The target is a bacterial MIP18 family-like domain-containing protein, shown here as what may be one domain of it: MELKEKVAQALTQVIDPETSLDVMRMRLVTDLNVTDDGVVSLTFIPSSPVCPLGFQLAISIQEAIKRVEGVKDIKIDVKNFVYAEQVKMALEQNK

The starting binder is a nanobody (VHH) of 119 residues: QVQLAETGGGLVQPGGARTLSCAASESISNFFFMGWYRQAPGKPRELVAEILITGAAYYGDSLKGRFTISRDNAANTVNLQMNNLAPEDTALYYCNAERWKDGREREYWGQGTQVTVSS

Structure prediction before any mutation:
Amino acid sequence: MELKEKVAQALTQVIDPETSLDVMRMRLVTDLNVTDDGVVSLTFIPSSPVCPLGFQLAISIQEAIKRVEGVKDIKIDVKNFVYAEQVKMALEQNK
Amino acid sequence: QVQLAETGGGLVQPGGARTLSCAASESISNFFFMGWYRQAPGKPRELVAEILITGAAYYGDSLKGRFTISRDNAANTVNLQMNNLAPEDTALYYCNAERWKDGREREYWGQGTQVTVSS
Repeated sequence: MELKEKVAQALTQVIDPETSLDVMRMRLVTDLNVTDDGVVSLTFIPSSPVCPLGFQLAISIQEAIKRVEGVKDIKIDVKNFVYAEQVKMALEQNK
Repeated sequence: QVQLAETGGGLVQPGGARTLSCAASESISNFFFMGWYRQAPGKPRELVAEILITGAAYYGDSLKGRFTISRDNAANTVNLQMNNLAPEDTALYYCNAERWKDGREREYWGQGTQVTVSS
């Protein structure tokens, strides 16, 4: 299984508790790119600009990707969220 | 350019079964999502089923477990098995593929294959 498939599989385990759907199906993870040398980049777009789960889901996404063997770096952008900058700060601290 | 080609449509009797197949002009592993949508005359296009690159499958709410989507990497196709067909399943069925490339969402559609369930 290629690294991008392993990352996608890990992301299917991140469930939004309000919908019971995973973040890939909900298209909350967009612009997903995984290089052969292990750099993962993506954009997190919450279901609304004021999603109460925005922080929780962003952290869960990062944690799921961290557990994938072969991942060397994770770059998560956040868009269409009132706390996008605060989430990006939290993600940097949680690396 | 990515091309998607649907096959398997046609006329079927109520209660019958059909398998639709979608062949892609490049590896199906290049797309994070592939799936089937349908559109009956005068109705909006609706999701029938989609399948992630991992093999995880998702279904439209109205299908009641009658349809199964699958990936066949050896044949390079995504297939839709339709069982217990009824007149309300009559529609033009479209294959769809989606990926991210060069920082952009790329979405591709086939021309569609007609499934007609005769009353």

The site combines helical target residues (K4, E5, A8, Q9, T12, M24, R25) with loop residues (M1, D22, R27, T30, D31, L32), and all three of the binder's CDR loops reach it. Numbering is sequential along each chain rather than by an antibody scheme. Nothing here is measured: every structure and every effect on binding is a model's prediction. Each mutation is made in the binder, and each mutant is compared with the running best, initially the starting design.

The first mutant is I53V, in CDR2, where the isoleucine rests against the target's E5. It is predicted to be very harmful. The model no longer places the binder with confidence, which suggests that even one carbon matters here.

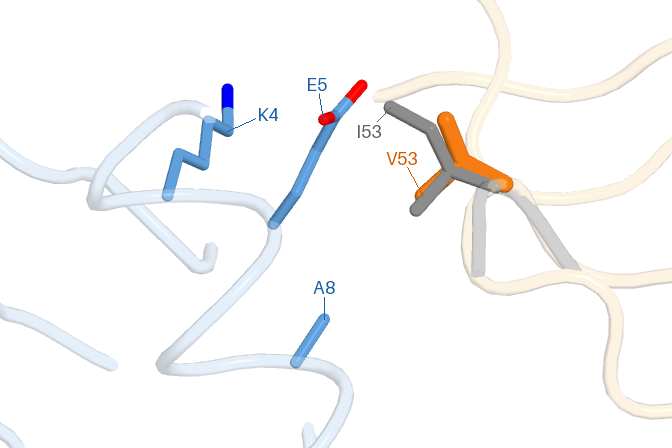
I53V beside the target's K4, E5 and A8, with the old side chain gray, the new one orange and target residues blue. Only one of the repeated predictions is pictured each time, with dashes for its possible hydrogen bonds; only those that persist from model to model count as bonds in the text.

G103L changes a CDR3 glycine that only grazes the target's D31. Predicted affinity is much lower, and no reliable binding mode emerges. Glycine permits backbone angles that leucine disfavors, so the loop's shape may suffer.

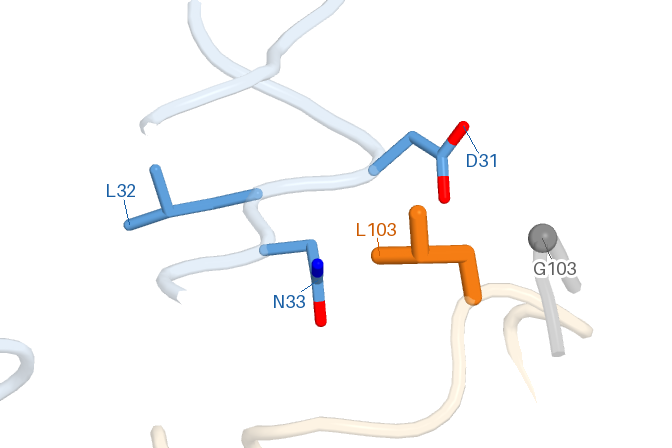
G103L laid onto the earlier design's pose, near the target's D31, L32 and N33.

I53N puts a polar amide in place of the isoleucine next to the target's E5. This is expected to hurt badly. The binder's position becomes uncertain, perhaps because the contact depends on isoleucine's hydrocarbon surface.

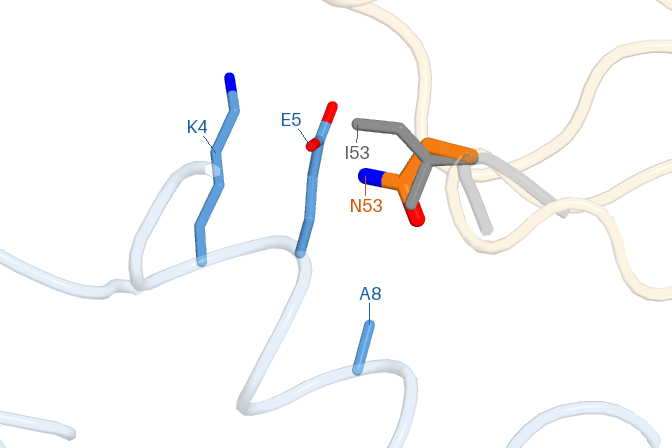
I53N laid onto the earlier design's pose, with the target's K4, E5 and A8.

In CDR1, F32L replaces a ring that lies against the target's A8 and L32. The mutant is inferior by the score. The new leucine touches the target's M24 instead, and the backbone hydrogen bond between binder S29 and target K4 disappears. The smaller side chain probably fills this nonpolar patch less well.

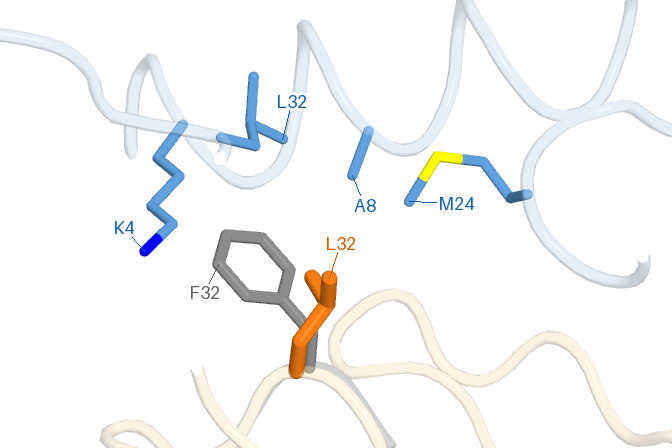
F32L among the target's K4, A8, M24 and L32.

L52I swaps the CDR2 leucine touching the target's M24 for its isomer. Predicted affinity is far lower, with no dependable pose. Isoleucine branches closer to the backbone, so the likely problem is shape.

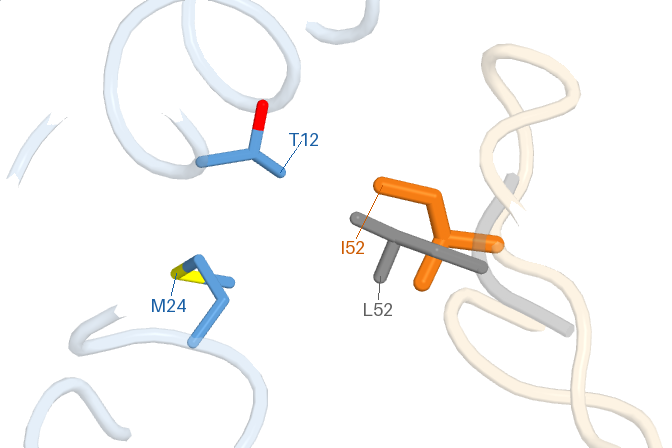
L52I with the target's T12 and M24.

Y58W replaces a CDR2 tyrosine that hydrogen-bonds to the target's D22 and lies against its R25. It is predicted to be very helpful and becomes the running best. Tryptophan keeps the R25 contact but gives up the hydrogen bond, while binder I53 gains a contact with target K4. A broader ring may suit the arginine better.

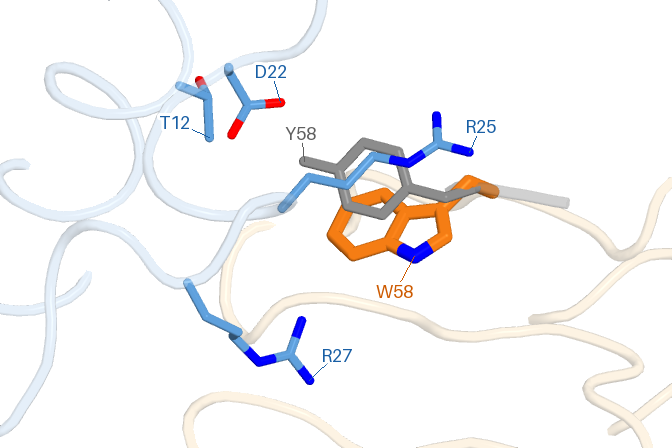
Y58W with the target's T12, D22, R25 and R27.

S29D and F32N come together in CDR1, at the serine with a backbone hydrogen bond to the target's K4 and the ring against its A8 and L32. The pair is expected to hurt greatly, and the model cannot settle on a complex. Losing the ring would fit the F32L result, but the two effects cannot be separated.

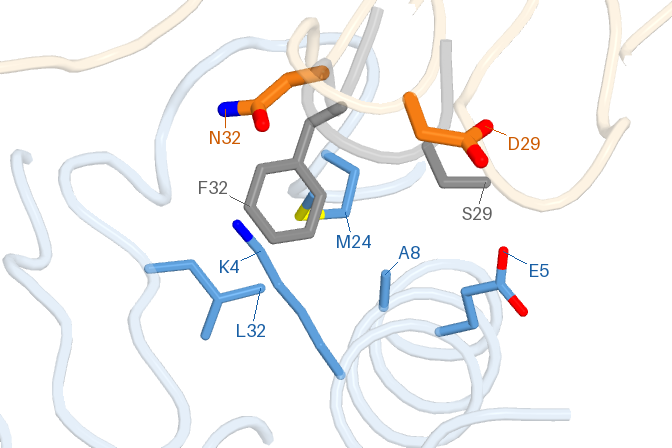
F32N and S29D with the target's K4, E5, A8, M24 and L32.

T54S removes a methyl group from a CDR2 threonine touching the target's A8 and Q9. The mutant is superior by the score and is carried forward. Serine stays against Q9 and now hydrogen-bonds to it, and binder L52 reaches target A8. The smaller residue may let the loop sit closer to the helix.

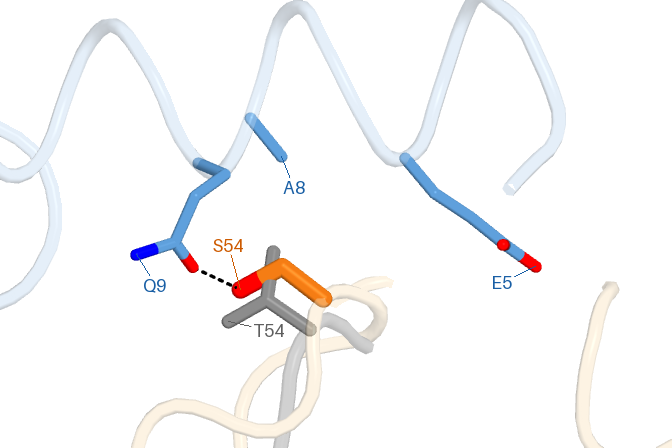
T54S beside the target's E5, A8 and Q9.

S54E replaces that serine, hydrogen-bonded to the target's Q9, with a longer, acidic residue. It is predicted to be strongly harmful. Glutamate touches the target's E5, A8 and Q9 without the hydrogen bond; binder L52 picks up target M24, but binder F32 loses A8. Crowding and repulsion from E5 are both plausible causes.

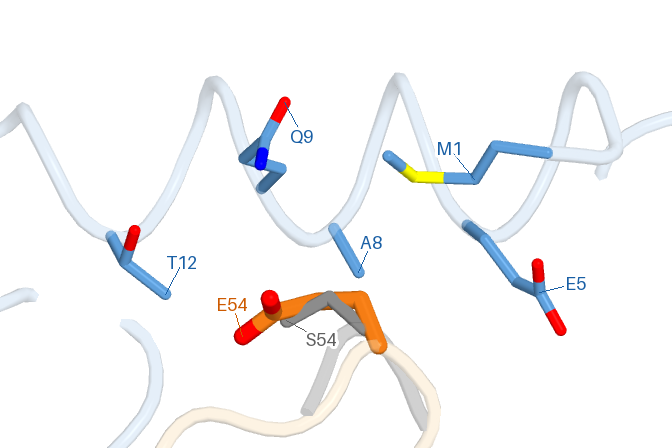
S54E with the target's M1, E5, A8, Q9 and T12.

The next mutant pairs A56T, at an alanine that just brushes the target's Q9 and T12, with W58Y, at the tryptophan against its R25. Predicted affinity is higher, and both mutations enter the running best. T56 settles against target T12, and Y58 touches D22 and R25, restoring the hydrogen bond to D22. Binder Y59 gains a backbone hydrogen bond to R25 and L52 contacts M24, while S54 loses its hydrogen bond to Q9. The loop may fit better as a whole, but neither mutation can take the credit alone.

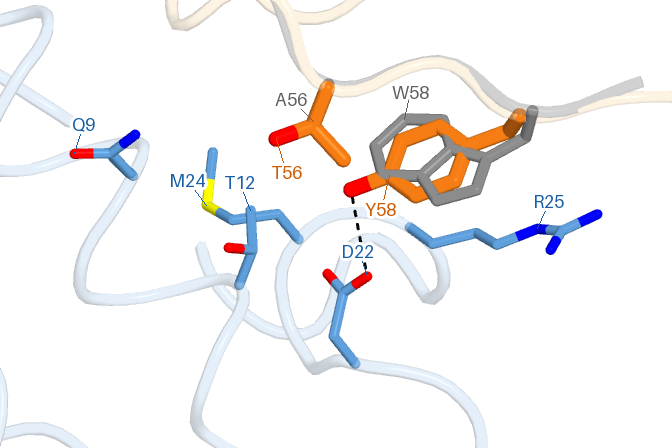
W58Y and A56T with the target's Q9, T12, D22, M24 and R25.

S54D brings a shorter acid to the serine, which now rests against the target's A8 and Q9. The mutant is far inferior by the score. Aspartate touches target E5 and Q9, and binder F32 again loses A8. Since both acids behave alike, negative charge near E5 is the likely trouble.

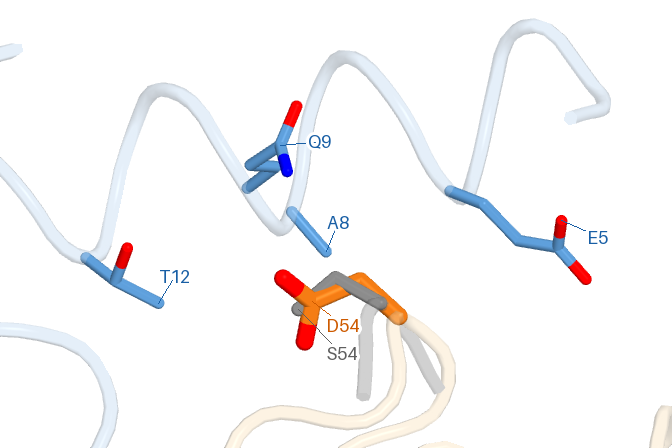
S54D with the target's E5, A8, Q9 and T12.

W100S removes the CDR3 ring that covers the target's T30 and D31. It is expected to hurt. Serine hydrogen-bonds to the backbone of D31, and binder F32 gains a contact with target K4, but these apparently do not make up for the lost surface.

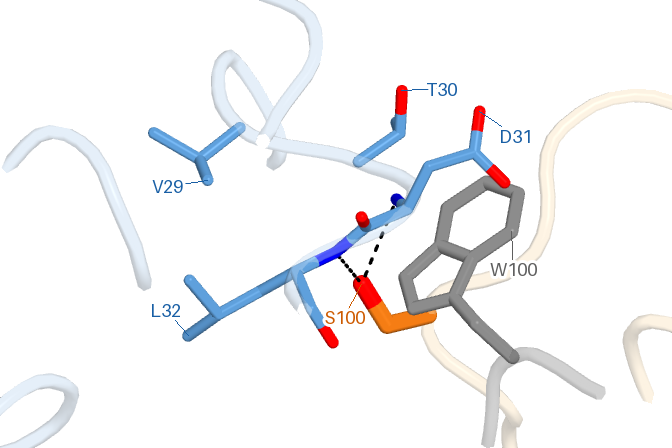
W100S by the target's V29, T30, D31 and L32.

S29K and Y58Q alter the serine hydrogen-bonded to the target's K4 and the tyrosine engaging its D22 and R25. Together they are predicted to be very harmful, leaving the binder's placement in doubt. A lysine near K4 or the missing ring could be responsible; this mutant cannot say which.

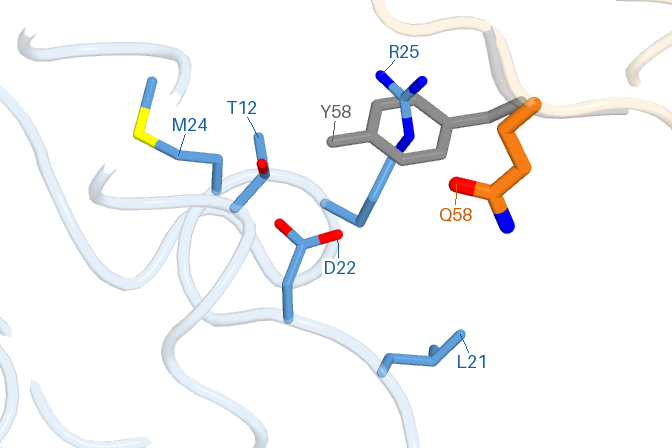
Y58Q with the target's T12, L21, D22, M24 and R25.

Y58S changes only the tyrosine that engages the target's D22 and R25. Predicted affinity is much lower. Serine still touches R25 but loses D22 altogether. Tryptophan did well without the hydrogen bond to D22, so the missing ring is the better explanation.

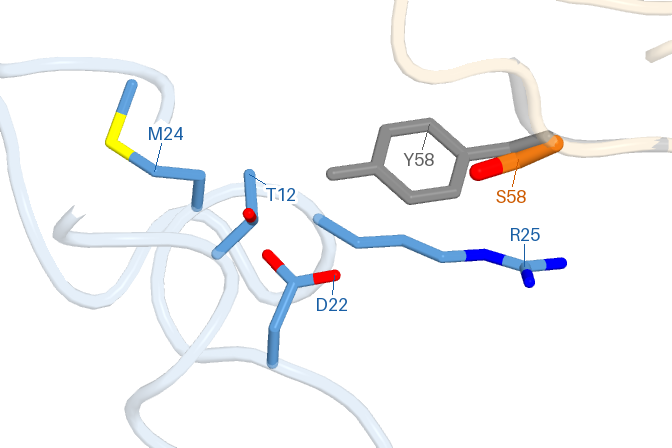
Y58S with the target's T12, D22, M24 and R25.

E98Q neutralizes a CDR3 glutamate that forms a salt bridge with the target's R27. It is predicted to be harmless, but with no real gain it is not kept. Glutamine hydrogen-bonds to R27, which seems sufficient, perhaps because binder E50 can still balance the arginine's charge.

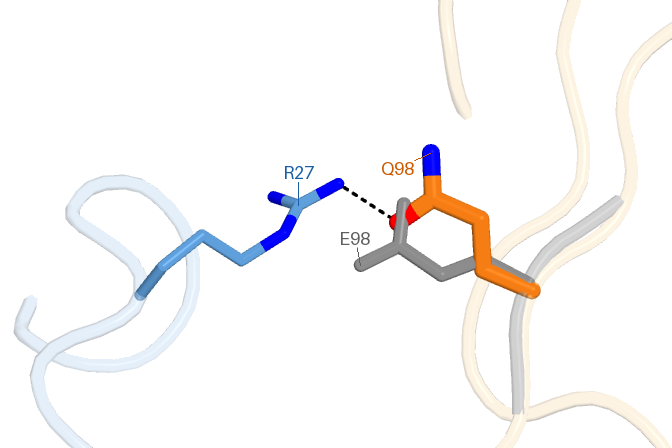
E98Q with the target's R27.

I53H puts a polar ring in place of the isoleucine, which now touches the target's K4 and E5. The mutation is expected to hurt severely, and the modelled complex is unreliable. Taken with valine and asparagine, this suggests that both the size and the nonpolar character of isoleucine matter.

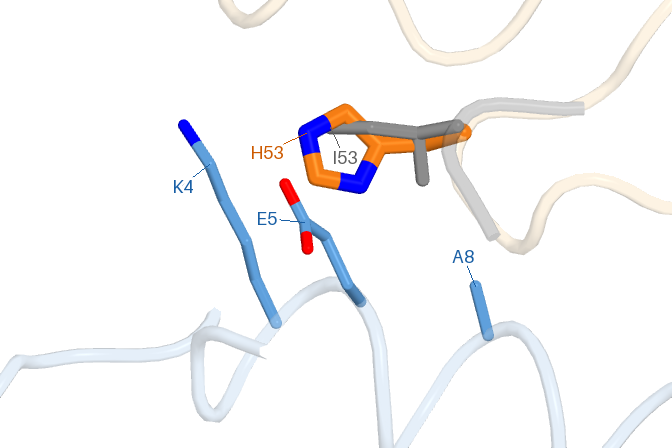
I53H laid onto the earlier design's pose, with the target's K4, E5 and A8.

L52K introduces a charge where leucine contacts the target's A8 and M24. This mutant is far inferior by the score and has no trustworthy pose. Burying a charge is costly, and, as L52I implies, the spot probably needs leucine's shape as well.

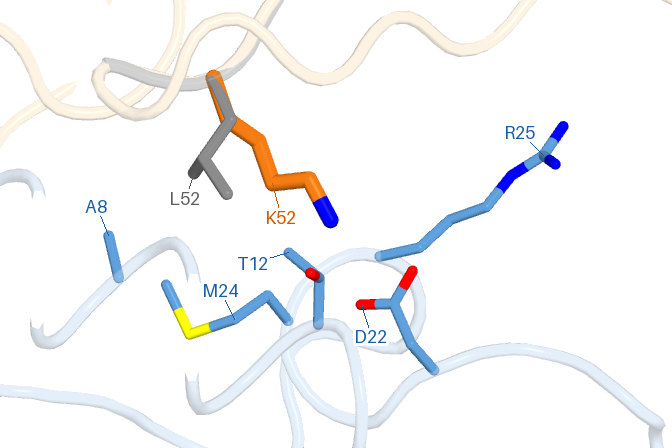
L52K laid onto the earlier design's pose, with the target's A8, T12, D22, M24 and R25.

E50V and S54E change the CDR2 glutamate that forms a salt bridge with the target's R27 and the serine against its A8 and Q9. Predicted affinity is far lower, and the model finds no convincing arrangement. S54E alone was already predicted to be harmful, so this says little about E50.

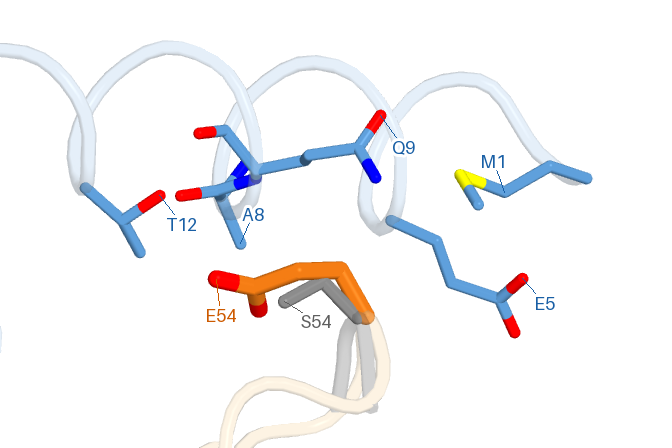
S54E laid onto the earlier design's pose, with the target's M1, E5, A8, Q9 and T12.

The overall best carries T54S and A56T, with position 58 back at tyrosine. It is far superior to the start by the score, and its interface is predicted with confidence: QVQLAETGGGLVQPGGARTLSCAASESISNFFFMGWYRQAPGKPRELVAEILISGTAYYGDSLKGRFTISRDNAANTVNLQMNNLAPEDTALYYCNAERWKDGREREYWGQGTQVTVSS

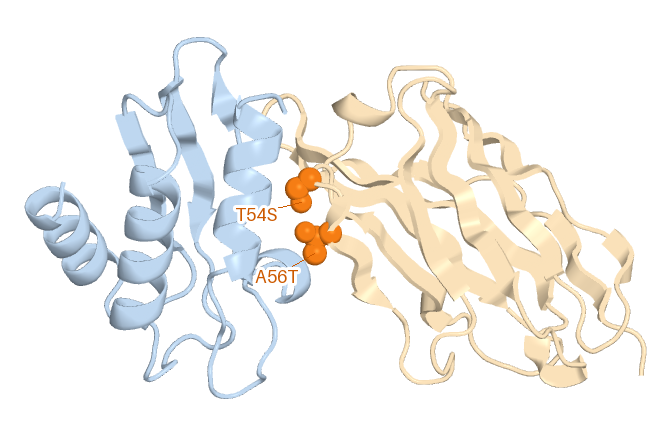
The final complex, with the target pale blue, the binder pale orange and the side chains that differ from the start as orange spheres.

For this target, the predictions favor a closely fitted nonpolar core: binder F32 against target A8 and L32, L52 against A8 and M24, and I53 against K4 and E5. Every replacement tried at these positions is expected to hurt, even conservative ones. Beside the helix, they favor a small, uncharged serine at binder position 54, and threonine at 56 against target T12, though that was tried only alongside W58Y. They also favor an aromatic ring at 58 against target R25 and tryptophan at 100 over T30 and D31.

The target's R27 pairs with binder E50 and E98, but glutamine serves about as well at 98. The need for E50 or S29 is not tested in isolation, and binder F33, against target M24 and R27, is never varied. What the predictions disfavor is an acid at 54 near the target's E5, polar or reshaped residues in the core, serine in place of the rings at 58 and 100, and leucine in place of the binder's G103.